Fitting a nanobody to a DsrH-like protein

The site on this archaeal DsrH-like protein poses a mixed chemical problem: greasy side chains from helix and strand lie alongside acidic ones. A binder has to cover the hydrocarbon without stranding those carboxylates away from water or a partner.

The target sequence is: MNGGELLDDSENTTRDVFLLTKPPKSDRAKICLRLAALSKNAILYLAGDGVYNLLGDAIEALPSARIFACKEDLEARGVQPGRIAETHCDFYDILVEEMMLDGNRIYTF

The starting nanobody is: QVQLAESGGGLVQPGGSLRLSCSASGGNFDIFLAGWYRQAPGKQRELVASILTVVRIYTNYADSVKGRFTISRDNVEKRVYLEMNNLKPEDTAVYYCNAHTNSGNYWGQGTQVTVSS

This is the structural model for those sequences.
Amino acid sequence: MNGGELLDDSENTTRDVFLLTKPPKSDRAKICLRLAALSKNAILYLAGDGVYNLLGDAIEALPSARIFACKEDLEARGVQPGRIAETHCDFYDILVEEMMLDGNRIYTF
Amino acid sequence: QVQLAESGGGLVQPGGSLRLSCSASGGNFDIFLAGWYRQAPGKQRELVASILTVVRIYTNYADSVKGRFTISRDNVEKRVYLEMNNLKPEDTAVYYCNAHTNSGNYWGQGTQVTVSS
């Protein structure tokens, strides 16, 4: 074990969890995507009208973030996830588990 | 500051029921995710049930409590409930309320549930 338990210090394992529910061009969506772009360990969850952000350019500028989109919300709005977003029928289970983990920072938009 | 207070715990026989309540106070805030956790002596704290209220109401349950427990919210009050039915000795634990709000993540002090003959 190199460096002991400190190799897993909180800053390197801290995840910034972003839940985005607002459509593109809204102030909330712009702020969300700007903050996600600054995060070293971002995961972005798109739900509700937030799935419309997959149609915009700004979300493609998040090279390090993982992106999840709610399958039901995509289907209801006729939005395709493309290659940049993972979709799961268990979207809300995954989201809740992520939000409830100790050490994660949670941002809701 | 948001403060959470649990109530409704107690001693109950196997097969019995309890209703836990969590009240949130302390200013102007929105709760978007609330949950109930439990911790038995010598065990890790575990998620029992959660309710998400941002886009739509979504509830989630631990496998061990599905069909027996129901989480709900009061749409007028800042209250979260856990209805516990068909209680078993393995449900014995301290139950904690958790709420994620726009101002932070908060925990209650816990309420004891004991299921014993």
């Amino acid at each position: 074990m190199n460096g002991g338990e400190l190799l897993d210090d909180s800053e390197n394992t801290t995840r910034d969890v972003f839940l985005l529910t607002k459509p593109p061009k809204s102030d909330r969506a712009k702020i969300c995507l700007r903050l996600a772009a600054l995060s070293k360990n971002a995961i972005l969850y798109l739900a509700g009208d937030g799935v419309y952000n997959l149609l915009g350019d700004a979300i493609e500028a998040l090279p390090s973030a993982r992106i999840f989109a709610c399958k039901e919300d995509l289907e209801a709005r006729g939005v395709q996830p493309g290659r940049i977003a993972e979709t799961h029928c268990d979207f809300y289970d995954i989201l809740v588990e992520e939000m409830m983990l100790d050490g994660n920072r949670i941002y809701t938009f | 500051q948001v403060q959470l207070a649990e109530s409704g715990g107690g001693l109950v026989q196997p097969g019995g029921s309890l209703r836990l309540s969590c009240s949130a106070s302390g200013g102007n805030f929105d709760i978007f995710l609330a949950g109930w956790y439990r911790q038995a002596p010598g065990k890790q704290r575990e998620l029992v049930a959660s309710i998400l209220t941002v886009v739509r109401i979504y509830t989630n349950y631990a496998d061990s409590v599905k069909g027996r427990f129901t989480i709900s919210r009061d749409n007028v009050e800042k209250r979260v409930y856990l209805e516990m039915n068909n209680l078993k000795p393995e449900d014995t634990a301290v139950y904690y309320c958790n709420a994620h709000t726009n101002s932070g993540n908060y925990w209650g002090q816990g309420t004891q549930v004991t299921v014993s003959s």

Numbering runs sequentially along each chain, with no antibody scheme. At the outset, the binder's CDR1 lies over target V96, M99, M100, I106 and T108, while CDR2 reaches L19, T21, A47, Y92 and D93. Binder H100, in CDR3, and framework Y37 and L47 meet target M100.

All structures and changes in binding are predicted; none is measured. Each trial makes substitutions in the template, the best design so far.

1. As a result of G35→Q, predicted affinity roughly holds. This CDR1 glycine has no consistent partner, whereas glutamine reaches target M100. Binder L33 and Y37 lose that same methionine, however, and R56 leaves target Y92, so the gain may simply be cancelled. Glycine stays.

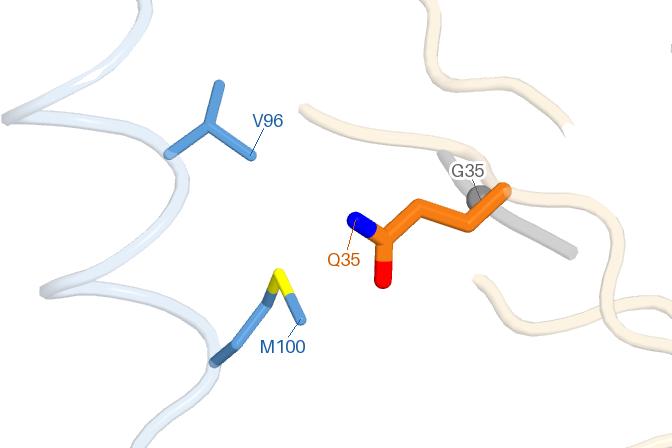
G35→Q beside target V96 and M100, with the old residue gray, the new orange and the target's residues blue. Dashes in these pictures mark polar contacts in a single prediction; the text follows the consensus of the predictions, so the two can differ.

2. For F32→I, the predicted effect on binding is favorable. Both CDR1 side chains contact target M99, I106 and T108, but the pose shifts. Binder L52 gains target M99, V55 gains L19 and H100 gains I106, while Y37 loses M100. The smaller, branched side chain probably lets neighboring loops settle against the target. This becomes the template.

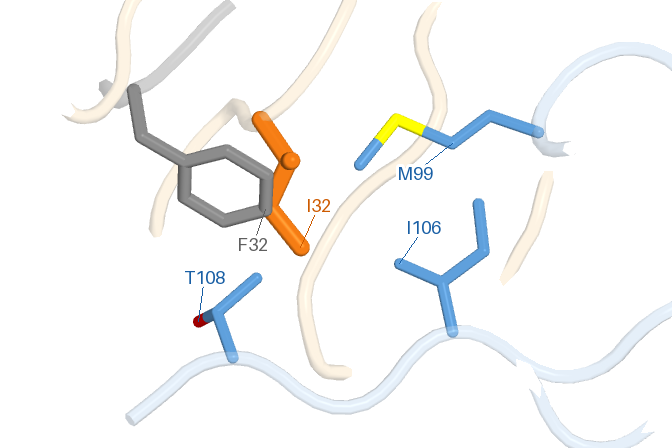
F32→I with target M99, I106 and T108.

3. If S50→K/T53→D is introduced, the predicted verdict is improvement. In CDR2, serine only grazes target V96 and M100; lysine lays its methylenes along both and forms a salt bridge with E97. Position 53 stays off the target with either residue. Nearby contacts rearrange, with binder Y58 gaining target V96 and N60 losing its hydrogen bond to target D93. Lysine is the plausible contributor, but this pair cannot apportion credit. Both are carried forward.

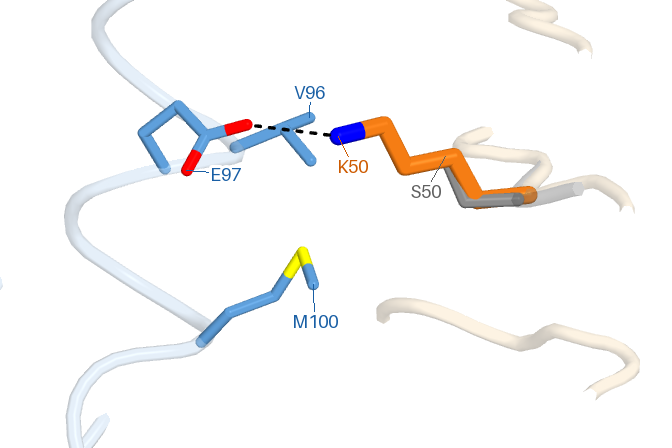
S50→K with target V96, E97 and M100.

4. On the matter of S103→D, modelled binding is essentially unaffected. Neither residue at this CDR3 position engages the target, so the added charge presumably faces solvent. The template keeps serine.

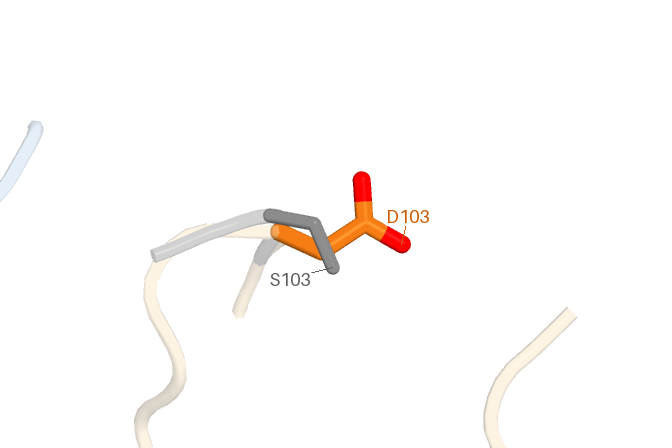
S103→D, with no target residue near enough to draw.

5. It would seem that L33→P leaves predicted affinity higher. Leucine touches target V96, M99 and M100; proline retains the methionines and exchanges V96 for I106. Its compact ring may fit better between helix and strand, and may also stiffen CDR1. Proline joins the template.

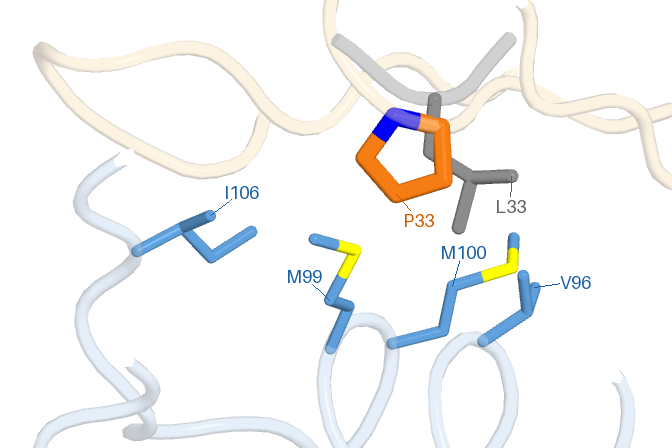
L33→P with target V96, M99, M100 and I106.

6. Against the template, K50→Y likely loses heavily on predicted binding. Tyrosine keeps target V96 and hydrogen-bonds to D93, but gives up M100 and the E97 salt bridge. The pose shifts, and CDR1 suffers too: binder I32 leaves target M99 and T108, and P33 leaves I106. The new hydrogen bond appears to be poor compensation, and lysine stays.

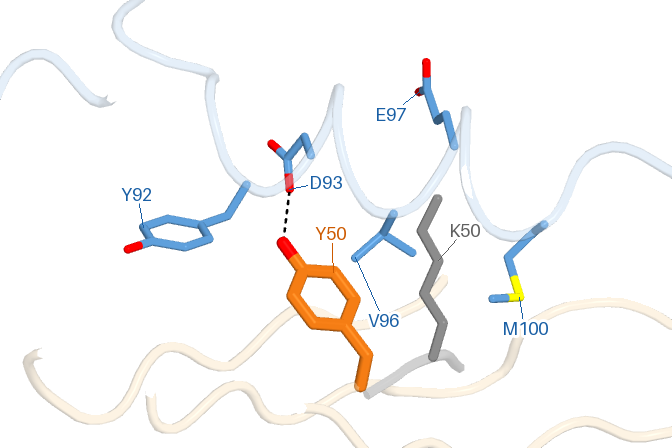
K50→Y with target Y92, D93, V96, E97 and M100.

7. As a result of H100→L, computed affinity falls sharply. The CDR3 histidine hydrogen-bonds to the backbone of target M99 and rests against M100 and I106. Leucine touches both methionines but cannot make that bond. Binder I32 and P33 also lose target I106, and P33 loses M100. Histidine seems to provide a polar anchor that helps seat CDR1, and it is retained.

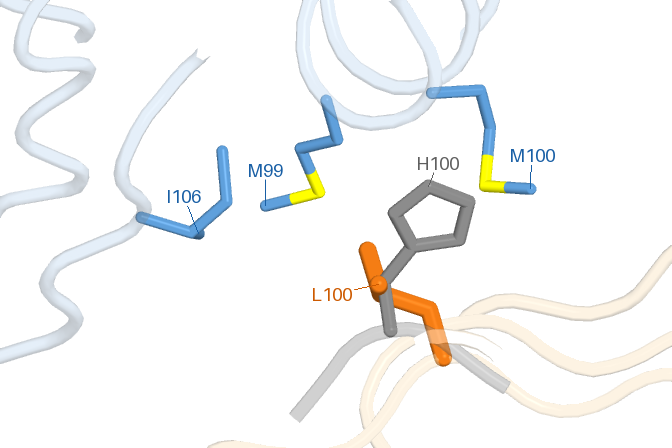
H100→L with target M99, M100 and I106.

8. For R56→H, the prediction is no appreciable effect. In the template, this CDR2 arginine forms salt bridges with target E72 and D73 and leans on Y92; histidine keeps only Y92. Perhaps these ion pairs barely repay the cost of displacing water. The template is unchanged.

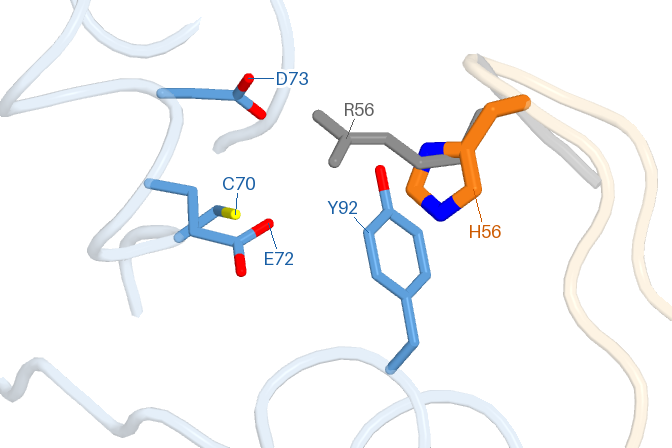
R56→H with target C70, E72, D73 and Y92.

9. If K50→H is introduced, the computed verdict is severe impairment. Histidine still touches target V96 but loses M100 and the E97 salt bridge. Shorter and mostly uncharged, it seems unable to replace either lysine's reach or its charge. Lysine remains.

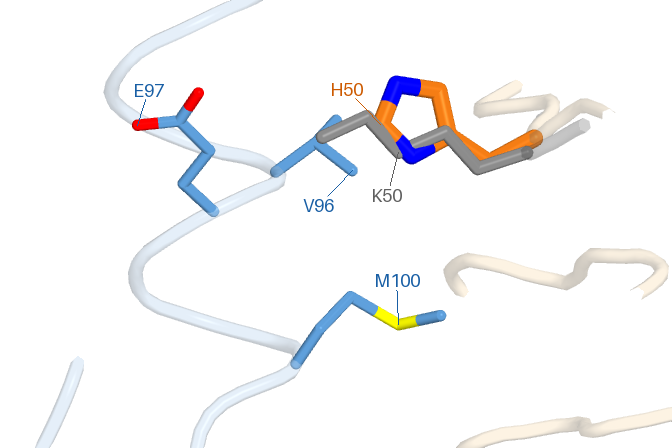
K50→H with target V96, E97 and M100.

10. On the matter of P33→M, predicted binding suffers badly. Methionine contacts only target V96, abandoning M99, M100 and I106, and binder H100 loses target M100 as well. Since leucine also does worse than proline, compactness or backbone restraint probably matters more here than greasiness. Proline stays.

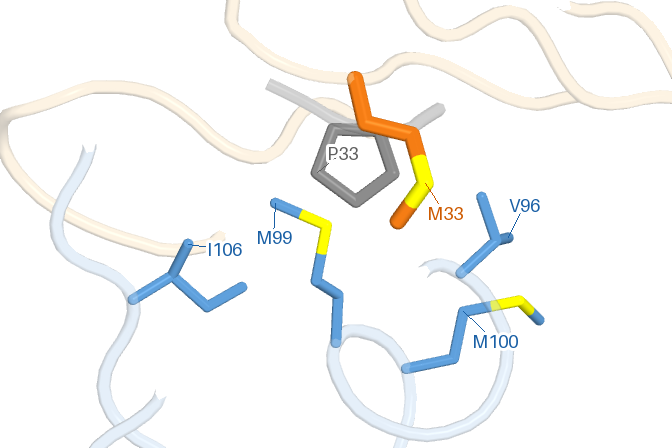
P33→M with target V96, M99, M100 and I106.

11. It would seem that Y58→R leaves expected affinity far lower. This CDR2 tyrosine lies across target Y92, D93 and V96 and hydrogen-bonds to D93. Arginine might in principle pair with that aspartate, but the variant cannot be placed reliably, so its contacts are unknown. Losing the ring is one possible cause. Tyrosine is kept.

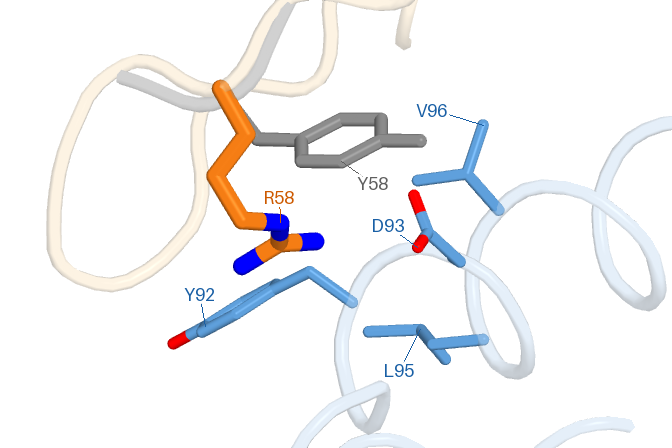
Y58→R, laid onto the earlier design's pose, with target Y92, D93, L95 and V96.

12. Against the template, V54→T likely loses by a wide margin in predicted binding. The CDR2 valine meets target L19. Threonine has nearly the same shape but replaces a methyl with a hydroxyl, which could be costly beside leucine. That remains conjecture, because no trustworthy binding geometry emerges. Valine stays.

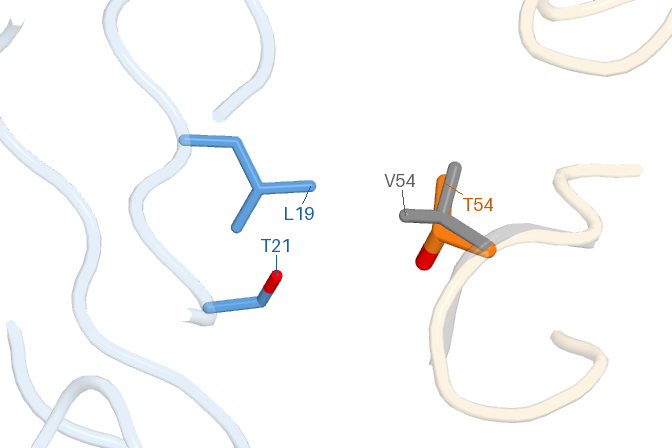
V54→T, laid onto the earlier design's pose, with target L19 and T21.

13. As a result of Y58→F, predicted affinity decreases. Phenylalanine preserves the contacts with target Y92, D93 and V96, and only the hydrogen bond to D93 disappears. This is fairly clean evidence that the hydroxyl contributes, so the template keeps tyrosine.

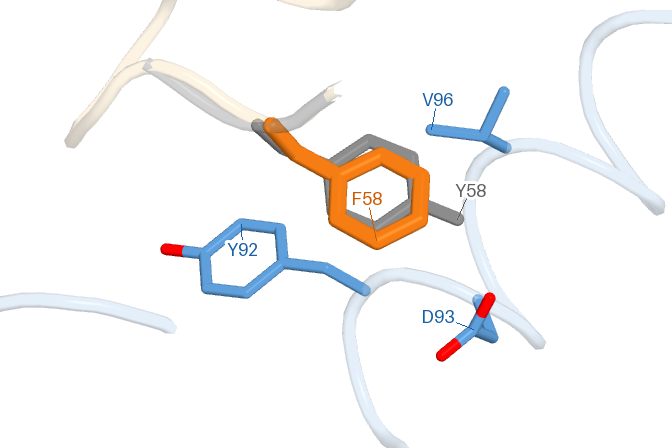
Y58→F with target Y92, D93 and V96.

14. For K50→L/H100→S, the modelled effect is unfavorable. Leucine covers target V96 and M100 without the E97 salt bridge. Serine preserves the hydrogen bond to target M99's backbone but loses M100 and I106. Binder N98 picks up target M100, while P33 loses I106. The setback is milder than with K50→H or H100→L alone, perhaps because each replacement retains part of the original's job, though their effects cannot be separated. Neither is adopted.

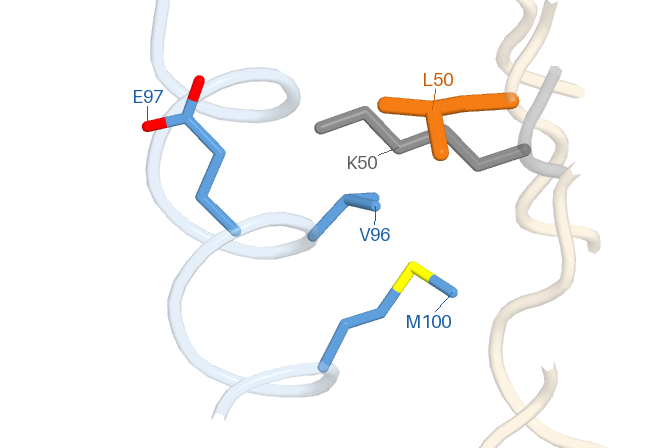
K50→L with target V96, E97 and M100.

15. If I32→H/K50→F is introduced, the predicted verdict is major impairment. Histidine loses target M99 and merely brushes I106 and T108. Phenylalanine keeps V96 and M100 but has no charge for E97. Binder P33 also loses target I106, and new contacts from binder N60 to target D93 and binder N102 to target Y107 apparently fail to compensate. Either substitution could be responsible, and both are discarded.

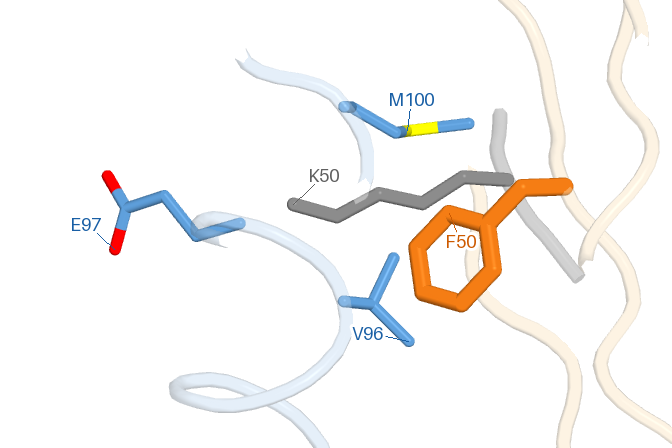
K50→F with target V96, E97 and M100.

16. On the matter of Y58→M, computed binding suffers greatly. Methionine still reaches target Y92, D93 and V96, but without the hydrogen bond, and binder V55 replaces L52 against target Y92. It costs more than phenylalanine does, suggesting that the flat, rigid ring matters as well as the hydroxyl. Tyrosine remains.

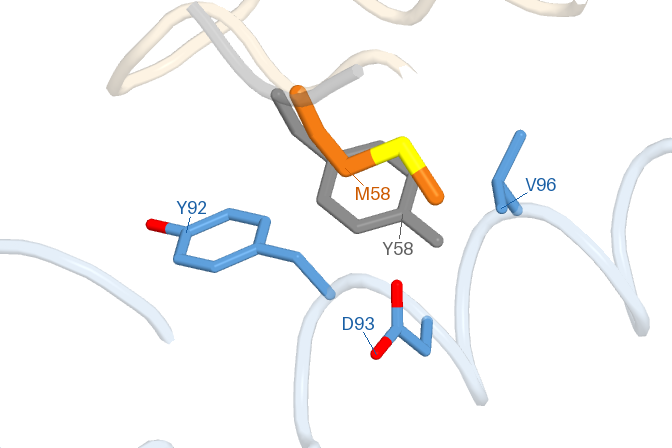
Y58→M with target Y92, D93 and V96.

The best design is the template from trial 5, carrying F32→I/L33→P/S50→K/T53→D. It is predicted to bind far better than the starting nanobody, with a confidently modelled interface.

Its sequence is: QVQLAESGGGLVQPGGSLRLSCSASGGNFDIIPAGWYRQAPGKQRELVAKILDVVRIYTNYADSVKGRFTISRDNVEKRVYLEMNNLKPEDTAVYYCNAHTNSGNYWGQGTQVTVSS

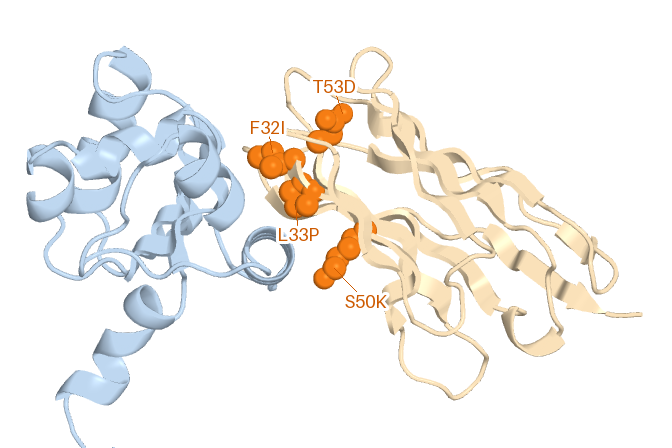
The final complex, target pale blue and binder pale orange, with side chains that differ from the start as orange spheres.

The predictions favor compact, nonpolar CDR1 residues over target M99, M100, I106 and T108: isoleucine at binder position 32 and proline at 33. Beside them, binder H100 combines nonpolar contact with a hydrogen bond to the target backbone. In CDR2, they favor valine at 54 against target L19, and side chains that serve both the greasy and acidic parts of the helix. Binder K50 covers target V96 and M100 while pairing with E97, and Y58 offers a ring to target Y92 and V96 and a hydroxyl to D93.

Binder positions 35, 56 and 103 tolerate the substitutions tried, even where salt bridges are lost. For predicted affinity, avoid rings at 50, longer flexible chains at 33, a hydroxyl at 54, and replacements at 58 or 100 that give up the hydrogen bond.